# Side-chain changes in a minibinder against a DUF1937 domain-containing protein

The target was a DUF1937 domain-containing protein from a marine sediment metagenome.

Target sequence: MTKHIAIEEVYKYLFGMDNAIRFGVQEERKMKVIYVAGPYTAVRKCELEDNIRHATRAAKELWQEGWAVICPHTNSAHFEDTPRTVYNTWLNGYIEILSRCDAIYMLKGWEESSGASFEHATAIARGMEILYE

Starting minibinder sequence: MKKLSKEEQILAAAKQYAKIKKPTNFSSMGMVIIVSVMKKAVENPSLQAEQLEGLKETFQRFKDEVNSPDNDYTEEEKKEIKEKLKELEKVLNS

Backbone model:
Amino acid sequence: MTKHIAIEEVYKYLFGMDNAIRFGVQEERKMKVIYVAGPYTAVRKCELEDNIRHATRAAKELWQEGWAVICPHTNSAHFEDTPRTVYNTWLNGYIEILSRCDAIYMLKGWEESSGASFEHATAIARGMEILYE
Amino acid sequence: MKKLSKEEQILAAAKQYAKIKKPTNFSSMGMVIIVSVMKKAVENPSLQAEQLEGLKETFQRFKDEVNSPDNDYTEEEKKEIKEKLKELEKVLNS
Repeated sequence: MTKHIAIEEVYKYLFGMDNAIRFGVQEERKMKVIYVAGPYTAVRKCELEDNIRHATRAAKELWQEGWAVICPHTNSAHFEDTPRTVYNTWLNGYIEILSRCDAIYMLKGWEESSGASFEHATAIARGMEILYE
Repeated sequence: MKKLSKEEQILAAAKQYAKIKKPTNFSSMGMVIIVSVMKKAVENPSLQAEQLEGLKETFQRFKDEVNSPDNDYTEEEKKEIKEKLKELEKVLNS
């Protein structure tokens, strides 16, 4: 991997961060975080695995585009039998995670998922950046 | 990937909310948030008549759910949902 040296890095090297800002060189901000939202639960296991694969492909593409990615489908895949949890345990937890993200990425088919639709509504209400597949 | 304007995002949500059949899939916070977005959609003059009719049906389903003896909502949760439903009802009737 070849490292590109930008004007702001030259300024940081020679003059330090504060001087780079003084000369109008903008500091690169930390990596933005995006939340992948889409269908997960299904009646048939083959559909469940398709949903996980779909989300996984999207998450990989977003990582390649420079996002830090939260993807519930890969984070908690097959966790449904965890003792002492109910549907709202997962929903509340992922809404908390979502609220800490910079953006949400809506997978195709999200309209047919009550969970993804709720996450979409949350993003609207919080004024989050919303991107669509 | 694509971006939608804020107006387009709300209208896309309205299209889905017009089709909600099972309000029991939503927590109290989910209902409050969805009802709030429905209100913004109803206030939008670009909303299609078919979507408006579907939103009225969803409004009634949410109203029935919050008043159902079978729901899991606390009294405080019910109060919050009812406040949001009242706000939406005013816009639906205007």

All structures and effects on binding described here were computed, and none was measured.

1. The first mutant combined Lys3Trp, Asn25Val and Phe26Ile in the binder's loops and ranked far worse than the starting design. Lys3 had formed a salt bridge with target Glu129 and touched Leu131, Phe26 had rested against target Ser114 and Phe118, and Asn25 had no stable contact. The mutant could not be placed reliably on the target. Losing the charge or the aromatic ring may have mattered, but the changes could not be separated.

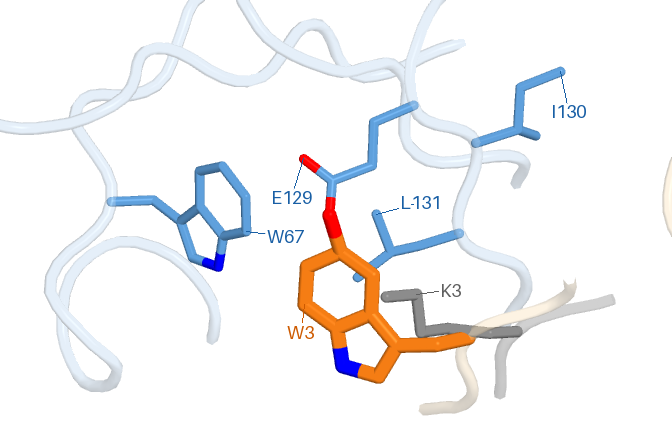
Lys3Trp near target Trp67, Glu129, Ile130 and Leu131, with the old side chain in gray, the new one in orange and target residues in blue. Each close-up shows one of several predicted models, with close polar atoms joined by dashes; only those that persist from model to model count as bonds in the text.

2. Gln9Leu, in the binder's first helix, was predicted to weaken binding greatly. The glutamine had lain against Ile130 and Tyr132 on a target strand, whereas the leucine mutant had no dependable bound arrangement. Leucine might seem suited to such neighbours, and the contacts did not explain the loss.

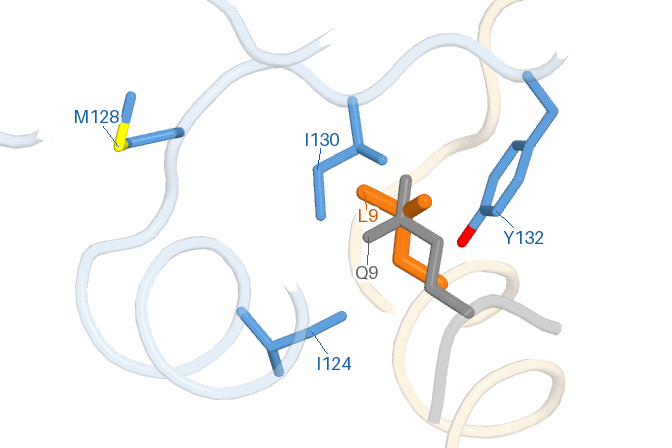
Gln9Leu beside target Ile124, Met128, Ile130 and Tyr132.

3. Met1Val left computed binding essentially unchanged, and the starting design remained the parent sequence. At the binder's N-terminus, valine touched target Tyr105 and Leu131 just as methionine had, suggesting that either hydrophobic side chain could cover this patch.

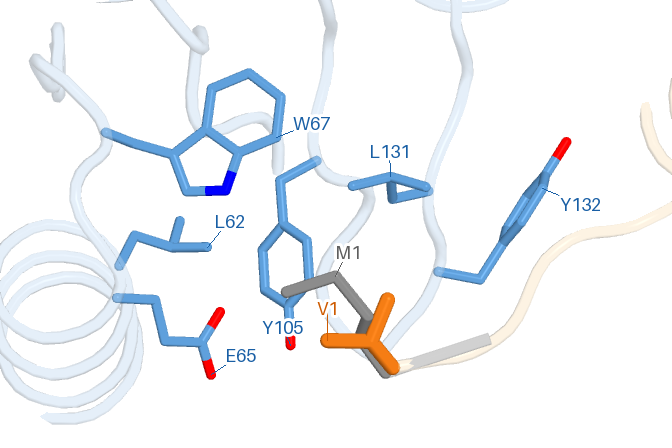
Met1Val with target Leu62, Glu65, Trp67, Tyr105, Leu131 and Tyr132.

4. With Ile33Phe, in the binder's second helix, computed binding went down. Isoleucine had sat against Phe118, Ala121 and Thr122 on a target helix. Phenylalanine kept the latter two and reached Ala125 but lost Phe118, so the ring was probably too bulky to sit in the same place.

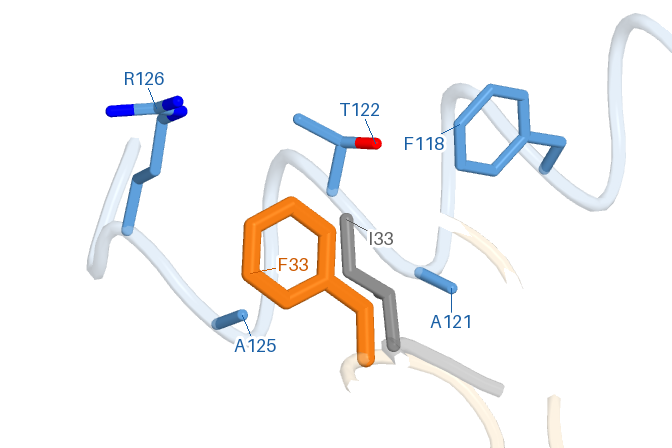
Ile33Phe beside target Phe118, Ala121, Thr122, Ala125 and Arg126.

5. The mutant carrying Met1Phe, Lys6Ile and Gln9Glu was a much poorer predicted binder. Met1 had touched target Tyr105 and Leu131, Gln9 had touched Ile130 and Tyr132, and Lys6, in the first helix, had no persistent partner. The mutant's position on the target was uncertain. A negative charge beside Ile130 was one plausible cause, though it was not tested alone.

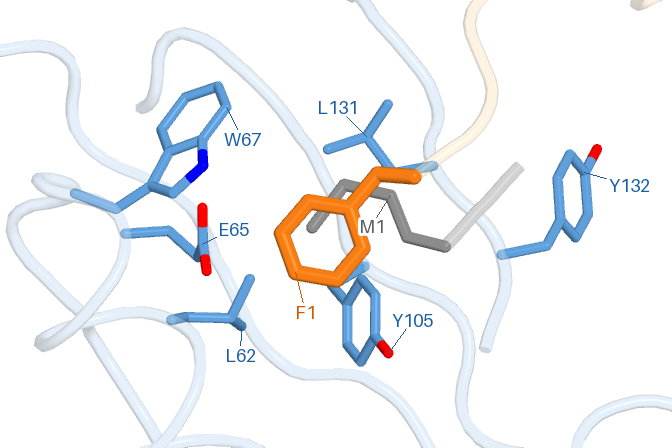
Met1Phe with target Leu62, Glu65, Trp67, Tyr105, Leu131 and Tyr132.

6. Met29Gln, Ile33Val and Ser36Pro, all in the second helix, together ranked better and gave the new parent sequence. Met29 had grazed target Ile95 and Phe118, while glutamine grazed only Phe118. Val33 kept the isoleucine's contacts with Phe118, Ala121 and Thr122, and neither residue at position 36 engaged the target consistently. Binder Val37 lost its contact with target Ala121. These contacts offered no clear reason for the gain, and no single change could be credited.

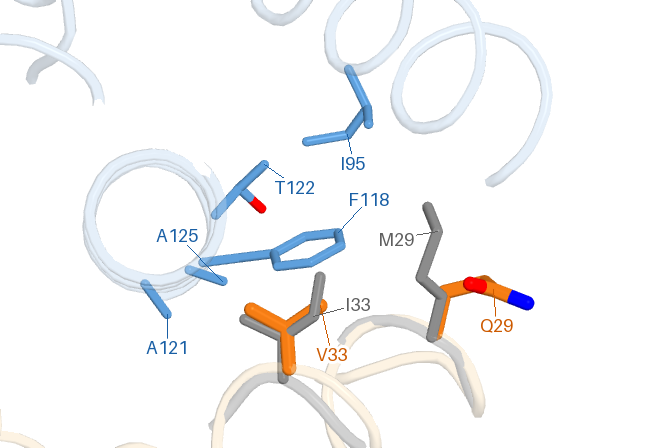
Ile33Val and Met29Gln near target Ile95, Phe118, Ala121, Thr122 and Ala125.

7. Predicted binding was stronger with Ala12Val, which was carried forward. Alanine, in the first helix, had only brushed target Trp110, whereas valine settled against it. The added methyl groups probably filled space beside the indole ring and buried more nonpolar surface.

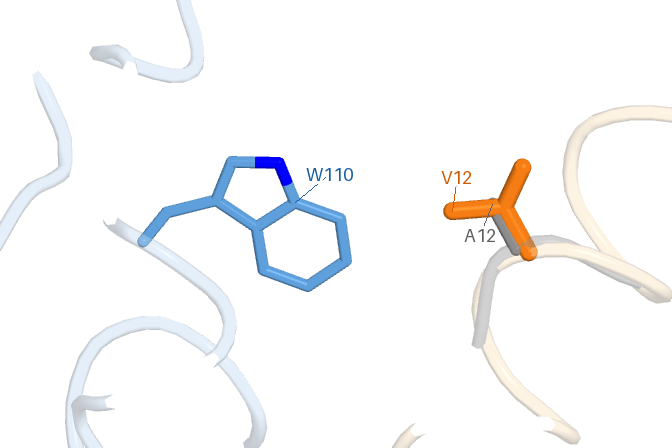
Ala12Val next to target Trp110.

8. Lys2Ala, Gln9His and Val12Ile together ranked about level with the parent sequence and were not kept. Position 2 lost its backbone hydrogen bond with target Tyr132. Where Gln9 had by now touched only Ile130, histidine also reached Ile124 and Tyr132, hydrogen-bonding to the latter. Ile12 kept Trp110 and added Tyr132. Elsewhere, binder Ile10 met target Ile124, Gln29 hydrogen-bonded to target Asn92, and Lys3 lost target Leu131. Gains and losses may have offset each other.

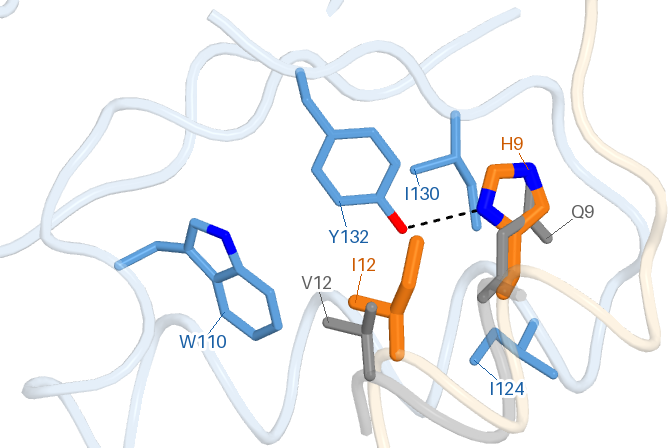
Gln9His and Val12Ile among target Trp110, Ile124, Ile130 and Tyr132.

9. Computed binding fell sharply with Leu4Pro, Ala13Lys and Ile34Met, and no trustworthy complex emerged. Leu4, in the N-terminal loop, had leaned on target Tyr132. Ala13, in the first helix, had lightly touched target His120 and Ile124, and Ile34, in the second, had skimmed Ala121. Proline could have distorted the loop, or lysine could have crowded the target helix, but neither was tested separately.

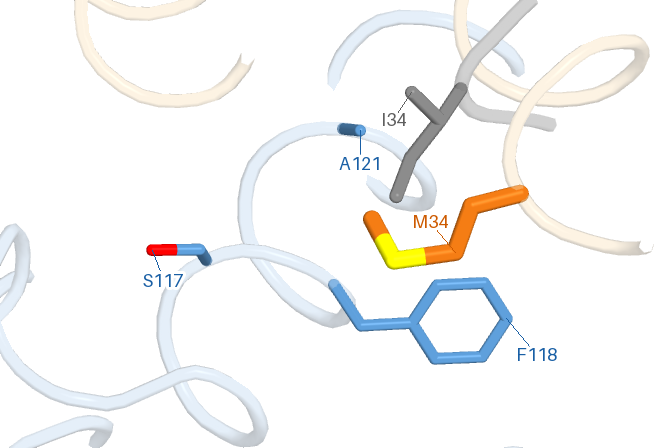
Ile34Met near target Ser117, Phe118 and Ala121.

10. Lys40Leu made no appreciable difference to predicted binding and was not retained. Neither side chain at this second-helix position made lasting contact with the target, so the added hydrophobic surface apparently had nothing to cover.

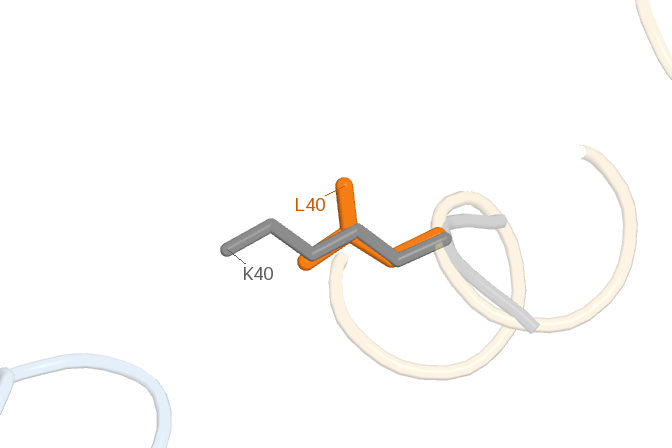
Lys40Leu, with no target residue close enough to be drawn.

11. Gln16Val was predicted to strengthen binding and joined the parent sequence. In the starting design, this first-helix glutamine had hydrogen-bonded to target Ser117 and the backbone of Glu111, but in the parent sequence it merely lay against Glu111. Valine kept that contact and added Trp110. Sitting one helical turn from Val12, it probably extended the nonpolar cover over the tryptophan at little cost in hydrogen bonds.

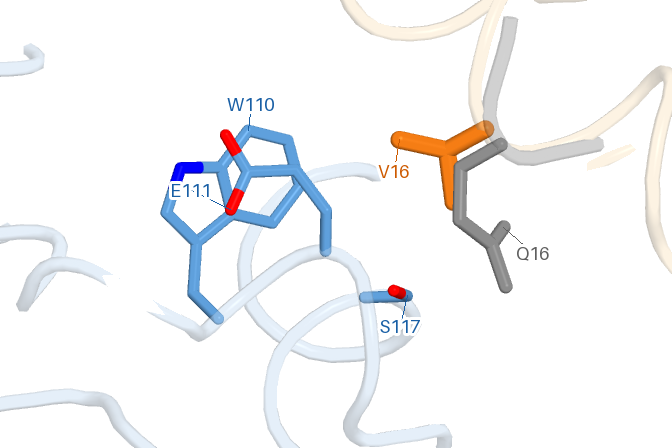
Gln16Val beside target Trp110, Glu111 and Ser117.

12. Gln9Leu, now made in the updated parent sequence, again ranked far worse. Glutamine had been touching target Ile130, and with leucine the binding arrangement once more became uncertain. Since histidine had been tolerated alongside other changes, the position may need a polar, uncharged side chain, although Gln9 showed no hydrogen bond to the target that would account for this.

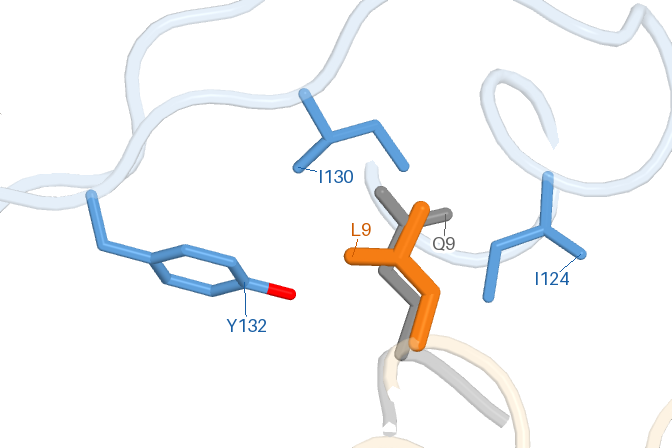
Gln9Leu with target Ile124, Ile130 and Tyr132.

13. Predicted binding was much weaker with Val33Trp. Valine had fitted against target Phe118 and Ala121, while tryptophan kept Phe118, lost Ala121 and extended to Ala125. Taken with Ile33Phe, this suggested that large aromatic rings could not nestle between Phe118 and Ala121 and spilled further along the target helix.

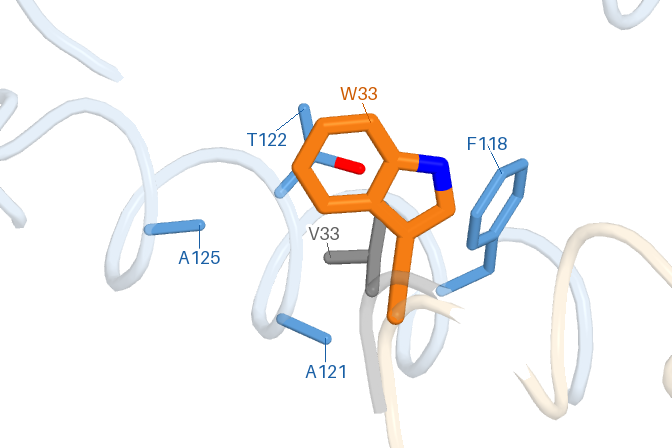
Val33Trp beside target Phe118, Ala121, Thr122 and Ala125.

14. Lys3Arg ranked about the same as the parent sequence and was not adopted. Arginine preserved both the salt bridge with target Glu129 and the contact with Leu131, as might be expected of another long, positively charged side chain.

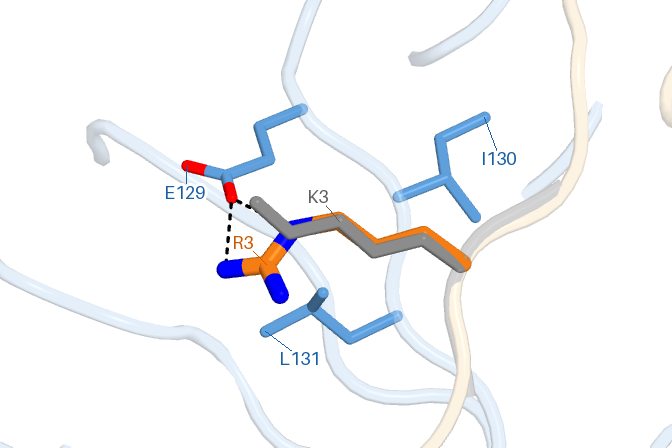
Lys3Arg near target Glu129, Ile130 and Leu131.

15. Computed binding held steady with Gln29Met, which restored the starting residue, and glutamine was kept. Both side chains lay against target Phe118, so the contact seemed indifferent to polarity. This also hinted that the earlier gain from the second helix owed more to Ile33Val, Ser36Pro or the pair.

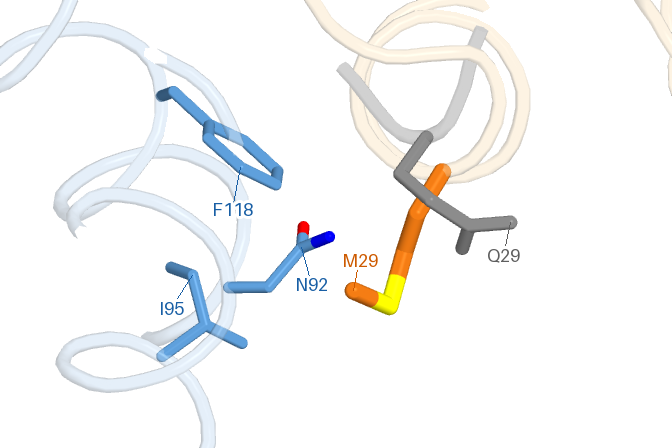
Gln29Met near target Asn92, Ile95 and Phe118.

16. Leu4Lys had little effect on predicted binding and was not kept. Lysine rested on target Tyr132 as leucine had, presumably through its methylene groups, and binder Gln9 regained contact with the same tyrosine.

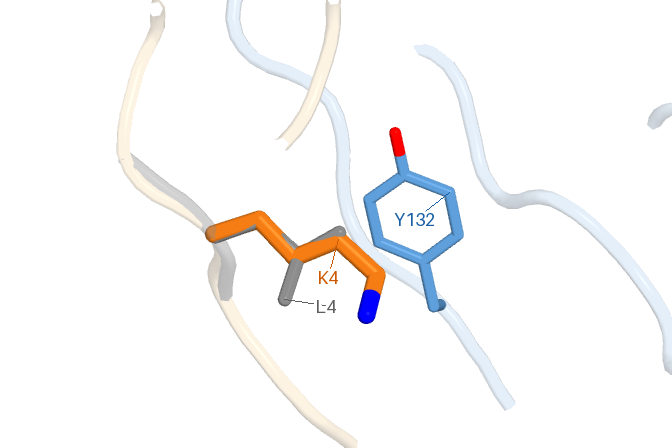
Leu4Lys next to target Tyr132.

The best design overall was the parent sequence established by mutant 11, carrying Ala12Val, Gln16Val, Met29Gln, Ile33Val and Ser36Pro. It ranked far better than the starting design, and its interface was predicted with confidence.

Final sequence: MKKLSKEEQILVAAKVYAKIKKPTNFSSQGMVVIVPVMKKAVENPSLQAEQLEGLKETFQRFKDEVNSPDNDYTEEEKKEIKEKLKELEKVLNS

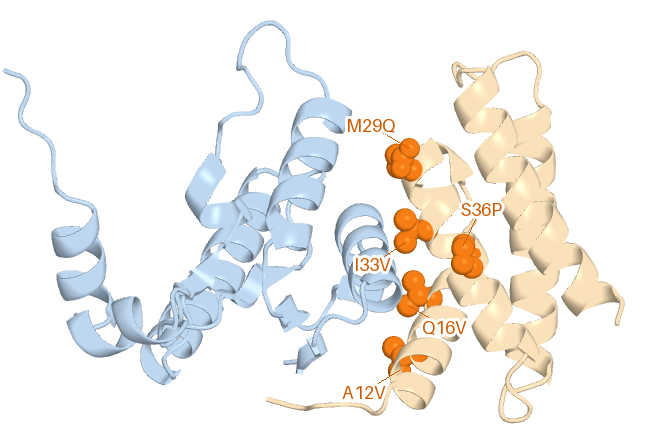
The whole final complex, with the target in pale blue, the binder in pale orange and the side chains that differ from the start as orange spheres.

The predictions favored compact hydrophobic side chains facing the target's helices. Valines at binder positions 12 and 16 covered target Trp110, and each improved the ranking as a single change. Val33 sat against target Phe118 and Ala121, flanked by Phe26 on Ser114, Val37 on Ile124, and glutamine or methionine at position 29 on Phe118.

Along the target's C-terminal strand, the modelled interface relied on the binder's N-terminal loop. It accepted methionine or valine at position 1 against target Tyr105 and Leu131, lysine or arginine at position 3 to pair with Glu129, and leucine or lysine at position 4 against Tyr132, which also formed a backbone hydrogen bond with binder Lys2. Beside target Ile130, the predictions favored keeping Gln9, with histidine a possible alternative.

The clearest things to avoid, according to the predictions, were leucine at position 9 and large aromatic rings at position 33. Trp3, Pro4, Glu9, Lys13 and Ile26 in the binder also warranted caution, although each appeared only in a combined mutant that ranked far worse.